# Fitting a helical minibinder to a Spirosoma response regulator

A protein surface that mixes greasy and charged side chains poses a double problem: a binder must cover the nonpolar groups without stranding a charge away from water. Such a surface was the site here, on a response regulator transcription factor from Spirosoma, and the binder had 77 residues. All structures and binding outcomes were computed rather than measured, and experiments might disagree with them.

Target sequence: MATQILLIEDDVQMRENVAELLTLQGFQVETATNGREGISQALVHSPDLILCDIMMPEVSGYQVLEVVRSNRLISKVPFIFLTAKSDPTDLRRGMELGADDYLTKPFTLQNLLNTIESQLK

Starting binder: SPERERLKRIIRKGLDEKEKGIEKAEREVKSSKSLSPKERREKMRKVEAAKLALRLAREVLEEDDLEVAQRFLDSLD

The predicted pose of the binder on its target:
Amino acid sequence: MATQILLIEDDVQMRENVAELLTLQGFQVETATNGREGISQALVHSPDLILCDIMMPEVSGYQVLEVVRSNRLISKVPFIFLTAKSDPTDLRRGMELGADDYLTKPFTLQNLLNTIESQLK
Amino acid sequence: SPERERLKRIIRKGLDEKEKGIEKAEREVKSSKSLSPKERREKMRKVEAAKLALRLAREVLEEDDLEVAQRFLDSLD
């Protein structure tokens, strides 16, 4: 059974590239172009893991995480932030909200896979 | 169709009831004398997440995506 990943990323190039890379690695990938769509897709698909950009207009990655963690159907889904910043304050904020890990852009395929695999154990 | 409009009204009514429950929960958190500051912050974050989910559910409902709106409603406990 293929692991189902939900990728929430508003940058079209990043979204398409990451989705293609993960698909080639054998994952089943669903995508969302913004936080609102991401929450809706998480409810519909019940993914095994969520990759979510932090900085998105209107509904940020932090808000997506808070909704996911408060939702009884998907509250335990592993949640990894994608971010352009490696600021320790952002890591602490994400950990307080219940994120499982953090991946700084730009990342290599190996970094992406290692981070995903560590959360799926 | 008339059946879809009836379902839409049922879902909207359910969201209205959930909104009342969220508002009650918010008042209880704000007025509680037994919560630590950390517990109060945590419960308020959950209240705010529920409010966001409710707002999104109403938007989805008005876009006539009844399946997703129903899933939001079922998850707002």

The starting design had no reliable modelled position on the target. Each variant was made from the best design so far and compared with it. Residues belong to the binder unless labelled as the target's.

## Helices 2 and 3 and the target loop

The first replacement was S75G, in helix 3, where the serine had no contacts that could be assigned. In terms of predicted binding, it was a large improvement, and it was carried forward. The binder now had a defined pose, with G75 forming a backbone-to-backbone hydrogen bond to target R72. Glycine's small size and flexibility probably let the two main chains meet.

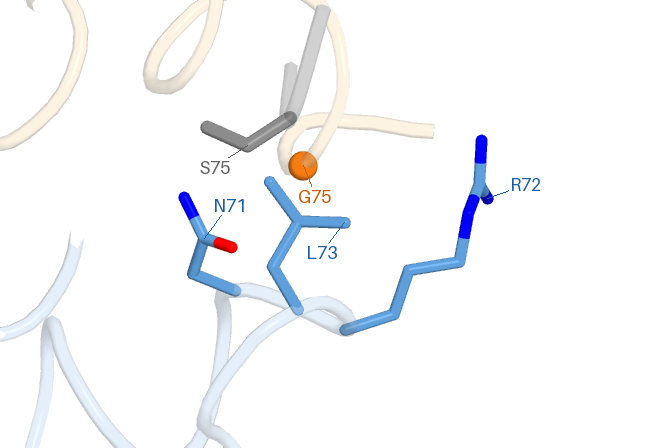
S75G beside target N71, R72 and L73, with the old side chain in gray, the new one in orange and target residues in blue. Here and below, any dashes link polar atoms that lie close in one sampled model; the description keeps to bonds found in a majority of the models.

The next variant combined R45K, L56F, F72K and D77E. R45 had rested on target L97, L56 on target R36 and F72 on target I39 and L43, while D77 had formed a salt bridge with target R72. The changes seemed to hurt predicted binding badly and were dropped. No reliable pose remained. Putting a charged lysine against nonpolar residues was a plausible cause, though it was not isolated.

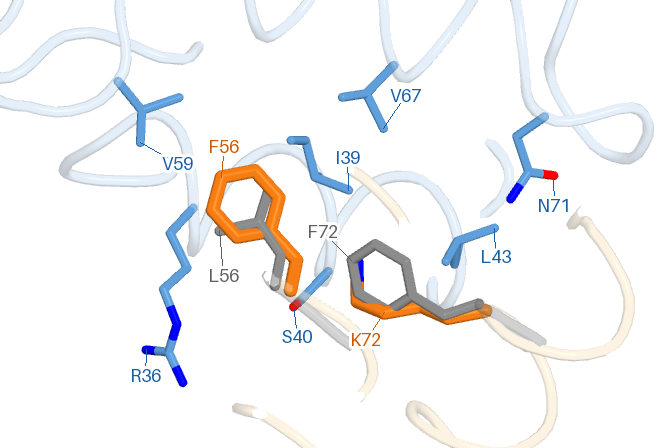
F72K and L56F with nearby target residues, including R36, I39, L43 and V59.

A49E, L56A, E63Q and G75N came together. A49 had touched target E66, L56 and E63 had engaged target R36 through packing and a salt bridge respectively, and G75 had bonded to the target loop. Following these replacements, the binder was expected to bind far more weakly, and they were discarded. Its placement became uncertain. Charge repulsion, reduced packing, a lost salt bridge or crowding at the loop could each have contributed.

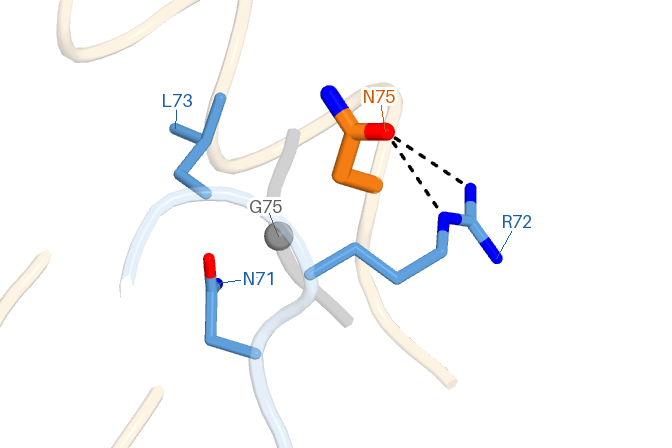
G75N beside target N71, R72 and L73.

## The middle of helix 2

L56F was then made alone, replacing the leucine that lay against target R36. The best guess from the modelling was that it strengthened binding, and it was kept. Phenylalanine reached target I39 and V59 as well as R36, and E59 also came to rest on that arginine. The broad ring probably covered the patch more fully than leucine. Its earlier appearance in an unsuccessful combination had concealed this benefit.

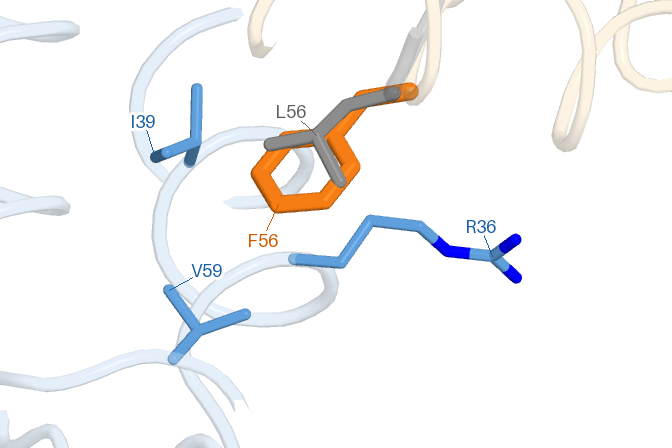
L56F with target R36, I39 and V59.

F56K exchanged that ring, and its packing on target R36, I39 and V59, for lysine. For predicted binding this was a long step backward, and F56 stayed. The model could no longer place the binder with confidence. A positive charge was presumably ill suited to a spot between nonpolar side chains and an arginine.

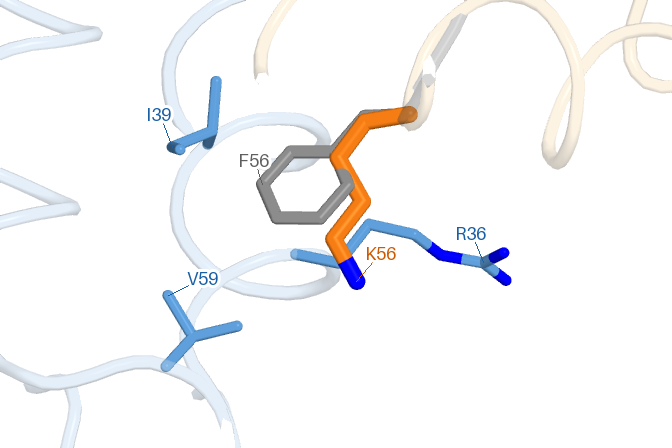
F56K laid onto the earlier design's pose, with target R36, I39 and V59.

## Helix 3 and the binder's periphery

Another variant carried L52V, F72G, D74E and G75Y. L52 had contacted target Q63 and V67, F72 had covered target I39 and L43, and both D74 and G75 had made hydrogen bonds involving the backbone with target R72. In the model the set appeared very damaging, and it was rejected. No dependable pose emerged. Removing the ring at 72 and adding one at 75 may have left both a gap and a clash, but the effects could not be separated.

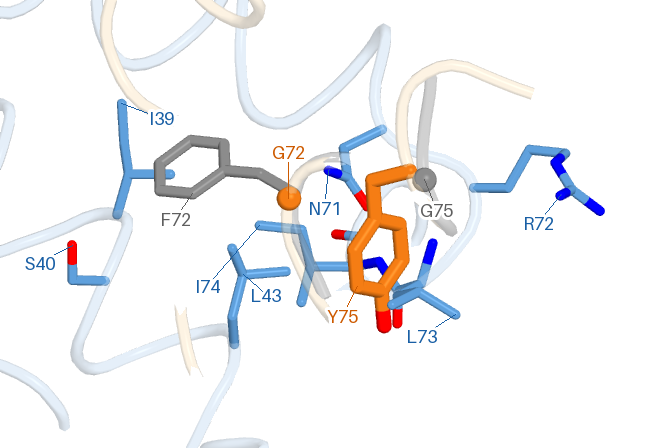
G75Y and F72G laid onto the earlier design's pose, with target residues including I39, L43 and R72.

R41A shortened a helix 2 arginine that had no persistent contact with the target. Afterward the binder was predicted to bind about as strongly as before, so R41 was retained. Alanine made no lasting contact either, as suited a position outside the interface.

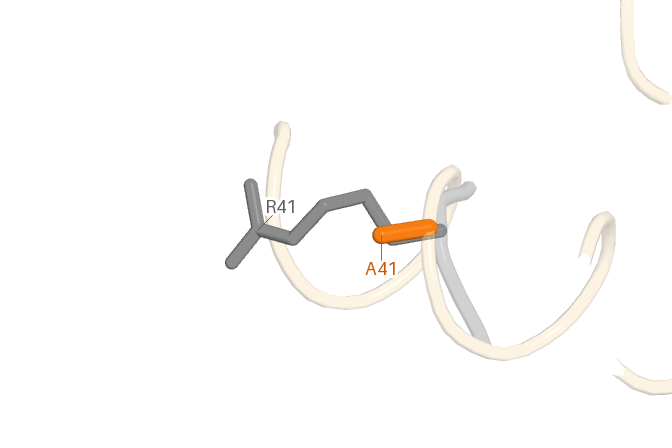
R41A, with no target residue close enough to be drawn.

R71K replaced a helix 3 arginine that had leaned on target L43 and hydrogen-bonded to its backbone. The prediction suggested essentially unchanged binding, and it was not adopted. Lysine lacked the hydrogen bond but lay across target L43 and V44, so added packing may have offset the loss.

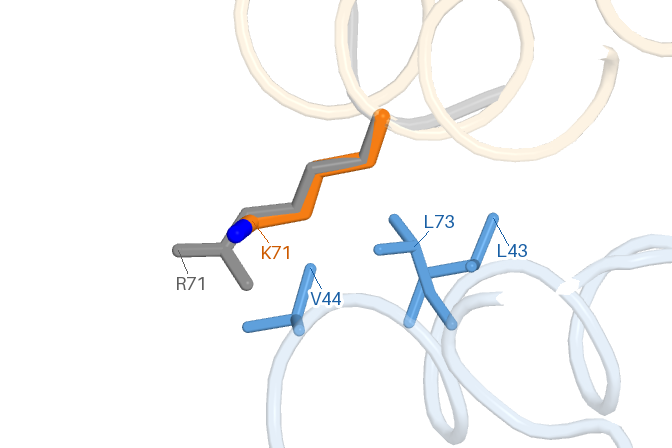
R71K with target L43, V44 and L73.

S34K altered a loop serine that had no regular partner on the target. In computed binding it was neither a gain nor a loss, and S34 remained. The lysine found no partner either. D77 stopped packing on target R72, evidently at little cost.

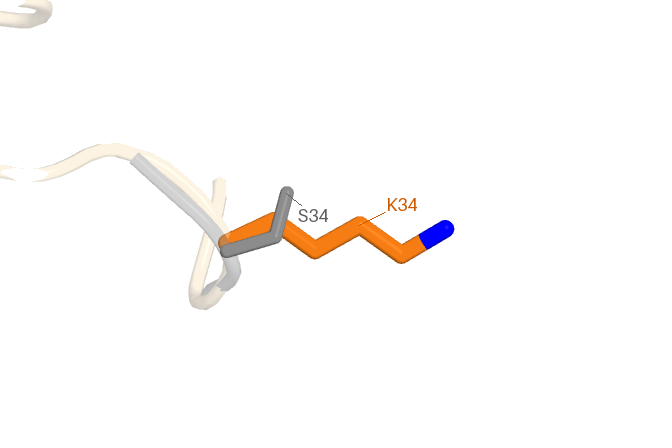
S34K, with no target residue near enough to appear.

## The face from target R36 to V44

E59R reversed the charge of a helix 2 glutamate that had lain along target R36 in a salt bridge. The change seemed to do great harm to modelled binding and was abandoned. R59 still touched target R36, and R71 lost its packing on target L43. Turning an attraction into a repulsion between neighbouring positive charges was the likely reason.

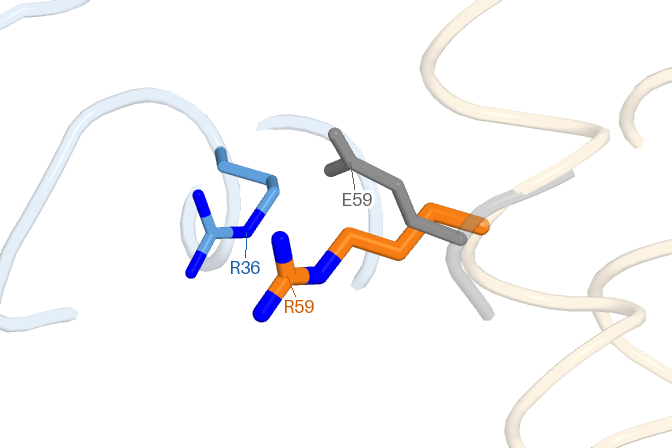
E59R beside target R36.

F72V shrank the side chain that had covered target I39 and L43. With valine, the binder was expected to bind much more weakly, so F72 stayed. V72 only grazed target L43 and N71, and F56 lost contact with target V59. Valine was nonpolar but apparently too short to span this patch.

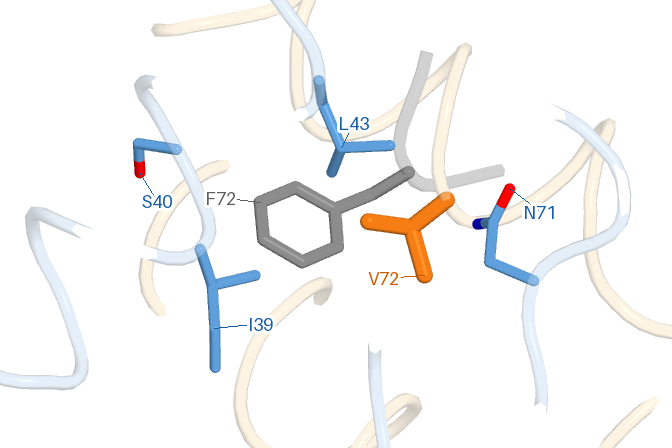
F72V with target I39, S40, L43 and N71.

S36G, V68T, R71K and F72Y were introduced together. S36, in a loop, had made no stable contact; V68 had touched target S40, R71 target L43, and F72 target I39 and L43. The model's estimate was that the combination strengthened binding, and it became the best design so far. G36 still had no partner, while T68 and K71 both extended their packing to target V44. Y72 kept the ring's contacts and added packing and a hydrogen bond to target S40. Since R71K alone had been neutral, positions 68 and 72 were the likelier sources of the gain, though neither could be credited separately.

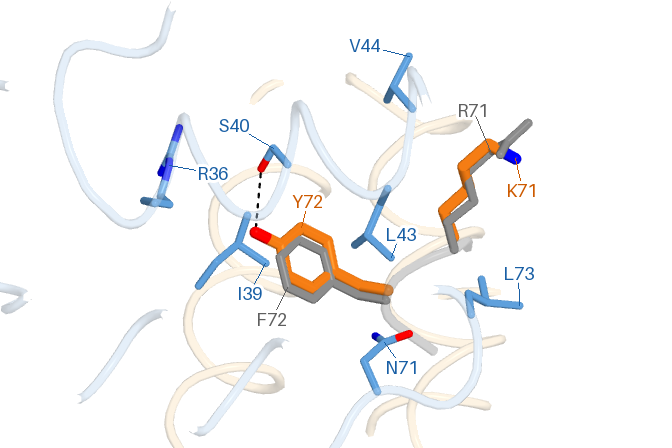
F72Y and R71K with target residues including I39, S40, L43 and V44.

## Across the two helices

L52E put a carboxylate in place of the helix 2 leucine that sat on target V67. In predicted binding it was a major setback, and L52 was retained. E52 still touched target V67 and hydrogen-bonded to target Q63, but A49 left target V67, and R45 lost its packing and salt bridge with target E66. The new bond probably could not repay the cost of placing a charge against valine.

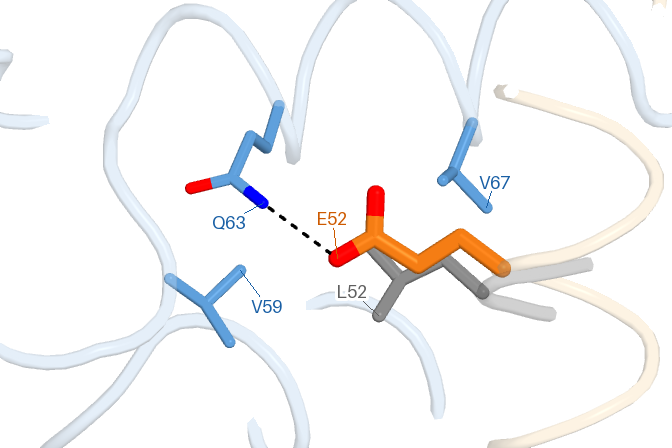
L52E with target V59, Q63 and V67.

L52Y, A53T, F56M and K71L formed the next variant. L52 had rested on target V67, which A53 only brushed; F56 had covered target R36, I39 and V59, and K71 target L43 and V44. These changes appeared to hurt computed binding severely and were set aside. The pose was no longer well defined. Extra bulk near target V67 or loss of the ring at 56 might have been responsible.

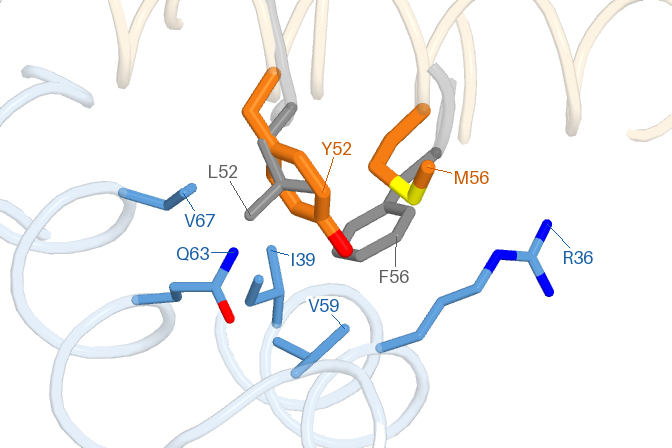
L52Y and F56M with target R36, I39, V59, Q63 and V67.

R55L, F56Y, E59Q and D74S were also made as a group. R55 had skimmed target V59, F56 had packed on target R36, I39 and V59, E59 had paired with target R36, and D74 had hydrogen-bonded to target R72. The resulting binder was predicted to bind more weakly and was not kept. S74 preserved the backbone hydrogen bond, but L55 had no lasting contact, Y56 missed target V59, and Q59 offered target R36 a hydrogen bond instead of a salt bridge. Weaker packing and the lost charge pair may have shared the blame.

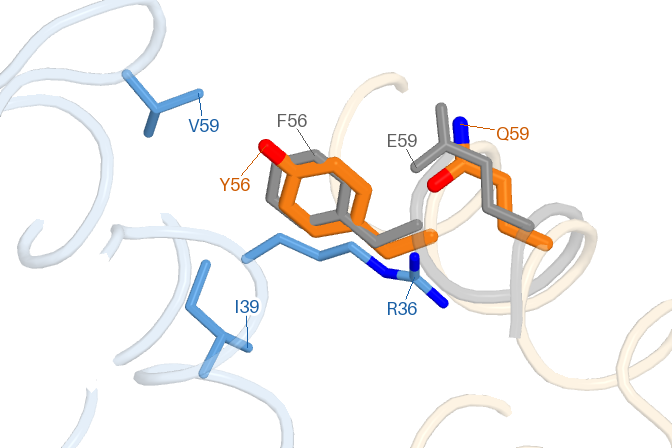
F56Y and E59Q with target R36, I39 and V59.

Y72L removed the tyrosine that had spanned target I39, S40 and L43 and hydrogen-bonded to target S40. The modelling suggested that this greatly weakened binding, and Y72 stayed. Leucine reached only target L43, and T68 lost target V44. K71 gained a hydrogen bond to the backbone of target L43 and packing on target L73, evidently too little to compensate. Like valine, leucine seemed unable to stand in for an aromatic ring.

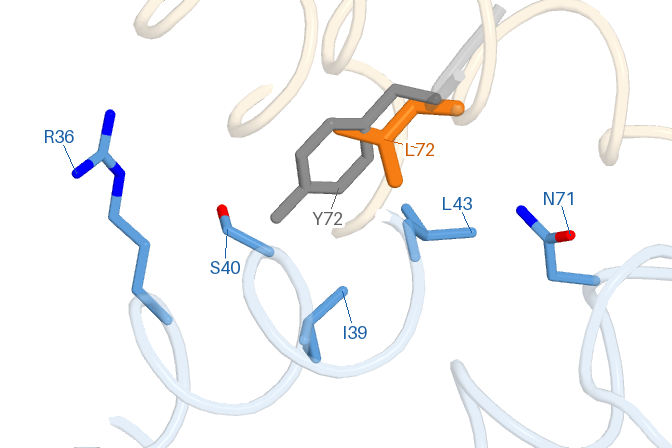
Y72L with target residues including I39, S40 and L43.

## The whole interface

The best design overall carried S36G, L56F, V68T, R71K, F72Y and S75G. It had a confidently modelled interface and was predicted to bind far better than the start.

Final binder: SPERERLKRIIRKGLDEKEKGIEKAEREVKSSKSLGPKERREKMRKVEAAKLALRFAREVLEEDDLETAQKYLDGLD

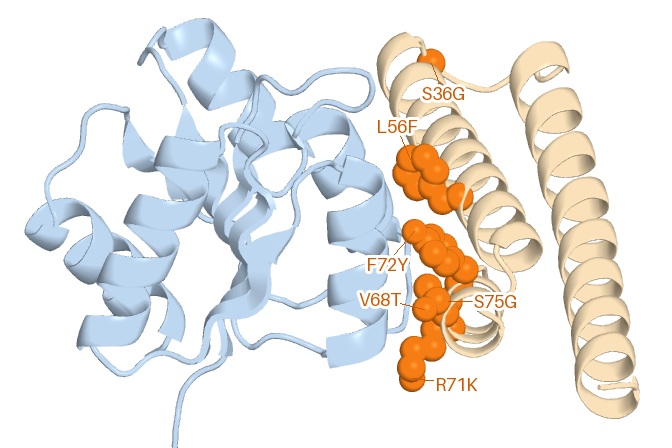
The final complex, with the target in pale blue, the binder in pale orange and side chains that differ from the start as orange spheres.

For this target, the predictions favored aromatic rings on either side of target I39: phenylalanine at 56, against target R36 and V59, and phenylalanine or tyrosine at 72, against target L43, with tyrosine also bonding to target S40. They favored leucine at 52 on target V67, a negative charge at 59 facing target R36, and glycine at 75, where the backbone met target R72.

Around these positions, T68 and K71 covered target V44, and salt bridges joined R45 to target E66, E63 to target R36 and D77 to target R72, although those bridges were never tested singly. Positions 34 and 41 tolerated the replacements tried, and 71 accepted arginine or lysine. The predictions argued against a charge on the nonpolar contacts at 52 and 56, a positive side chain facing target R36, and a smaller, nonaromatic side chain at 72.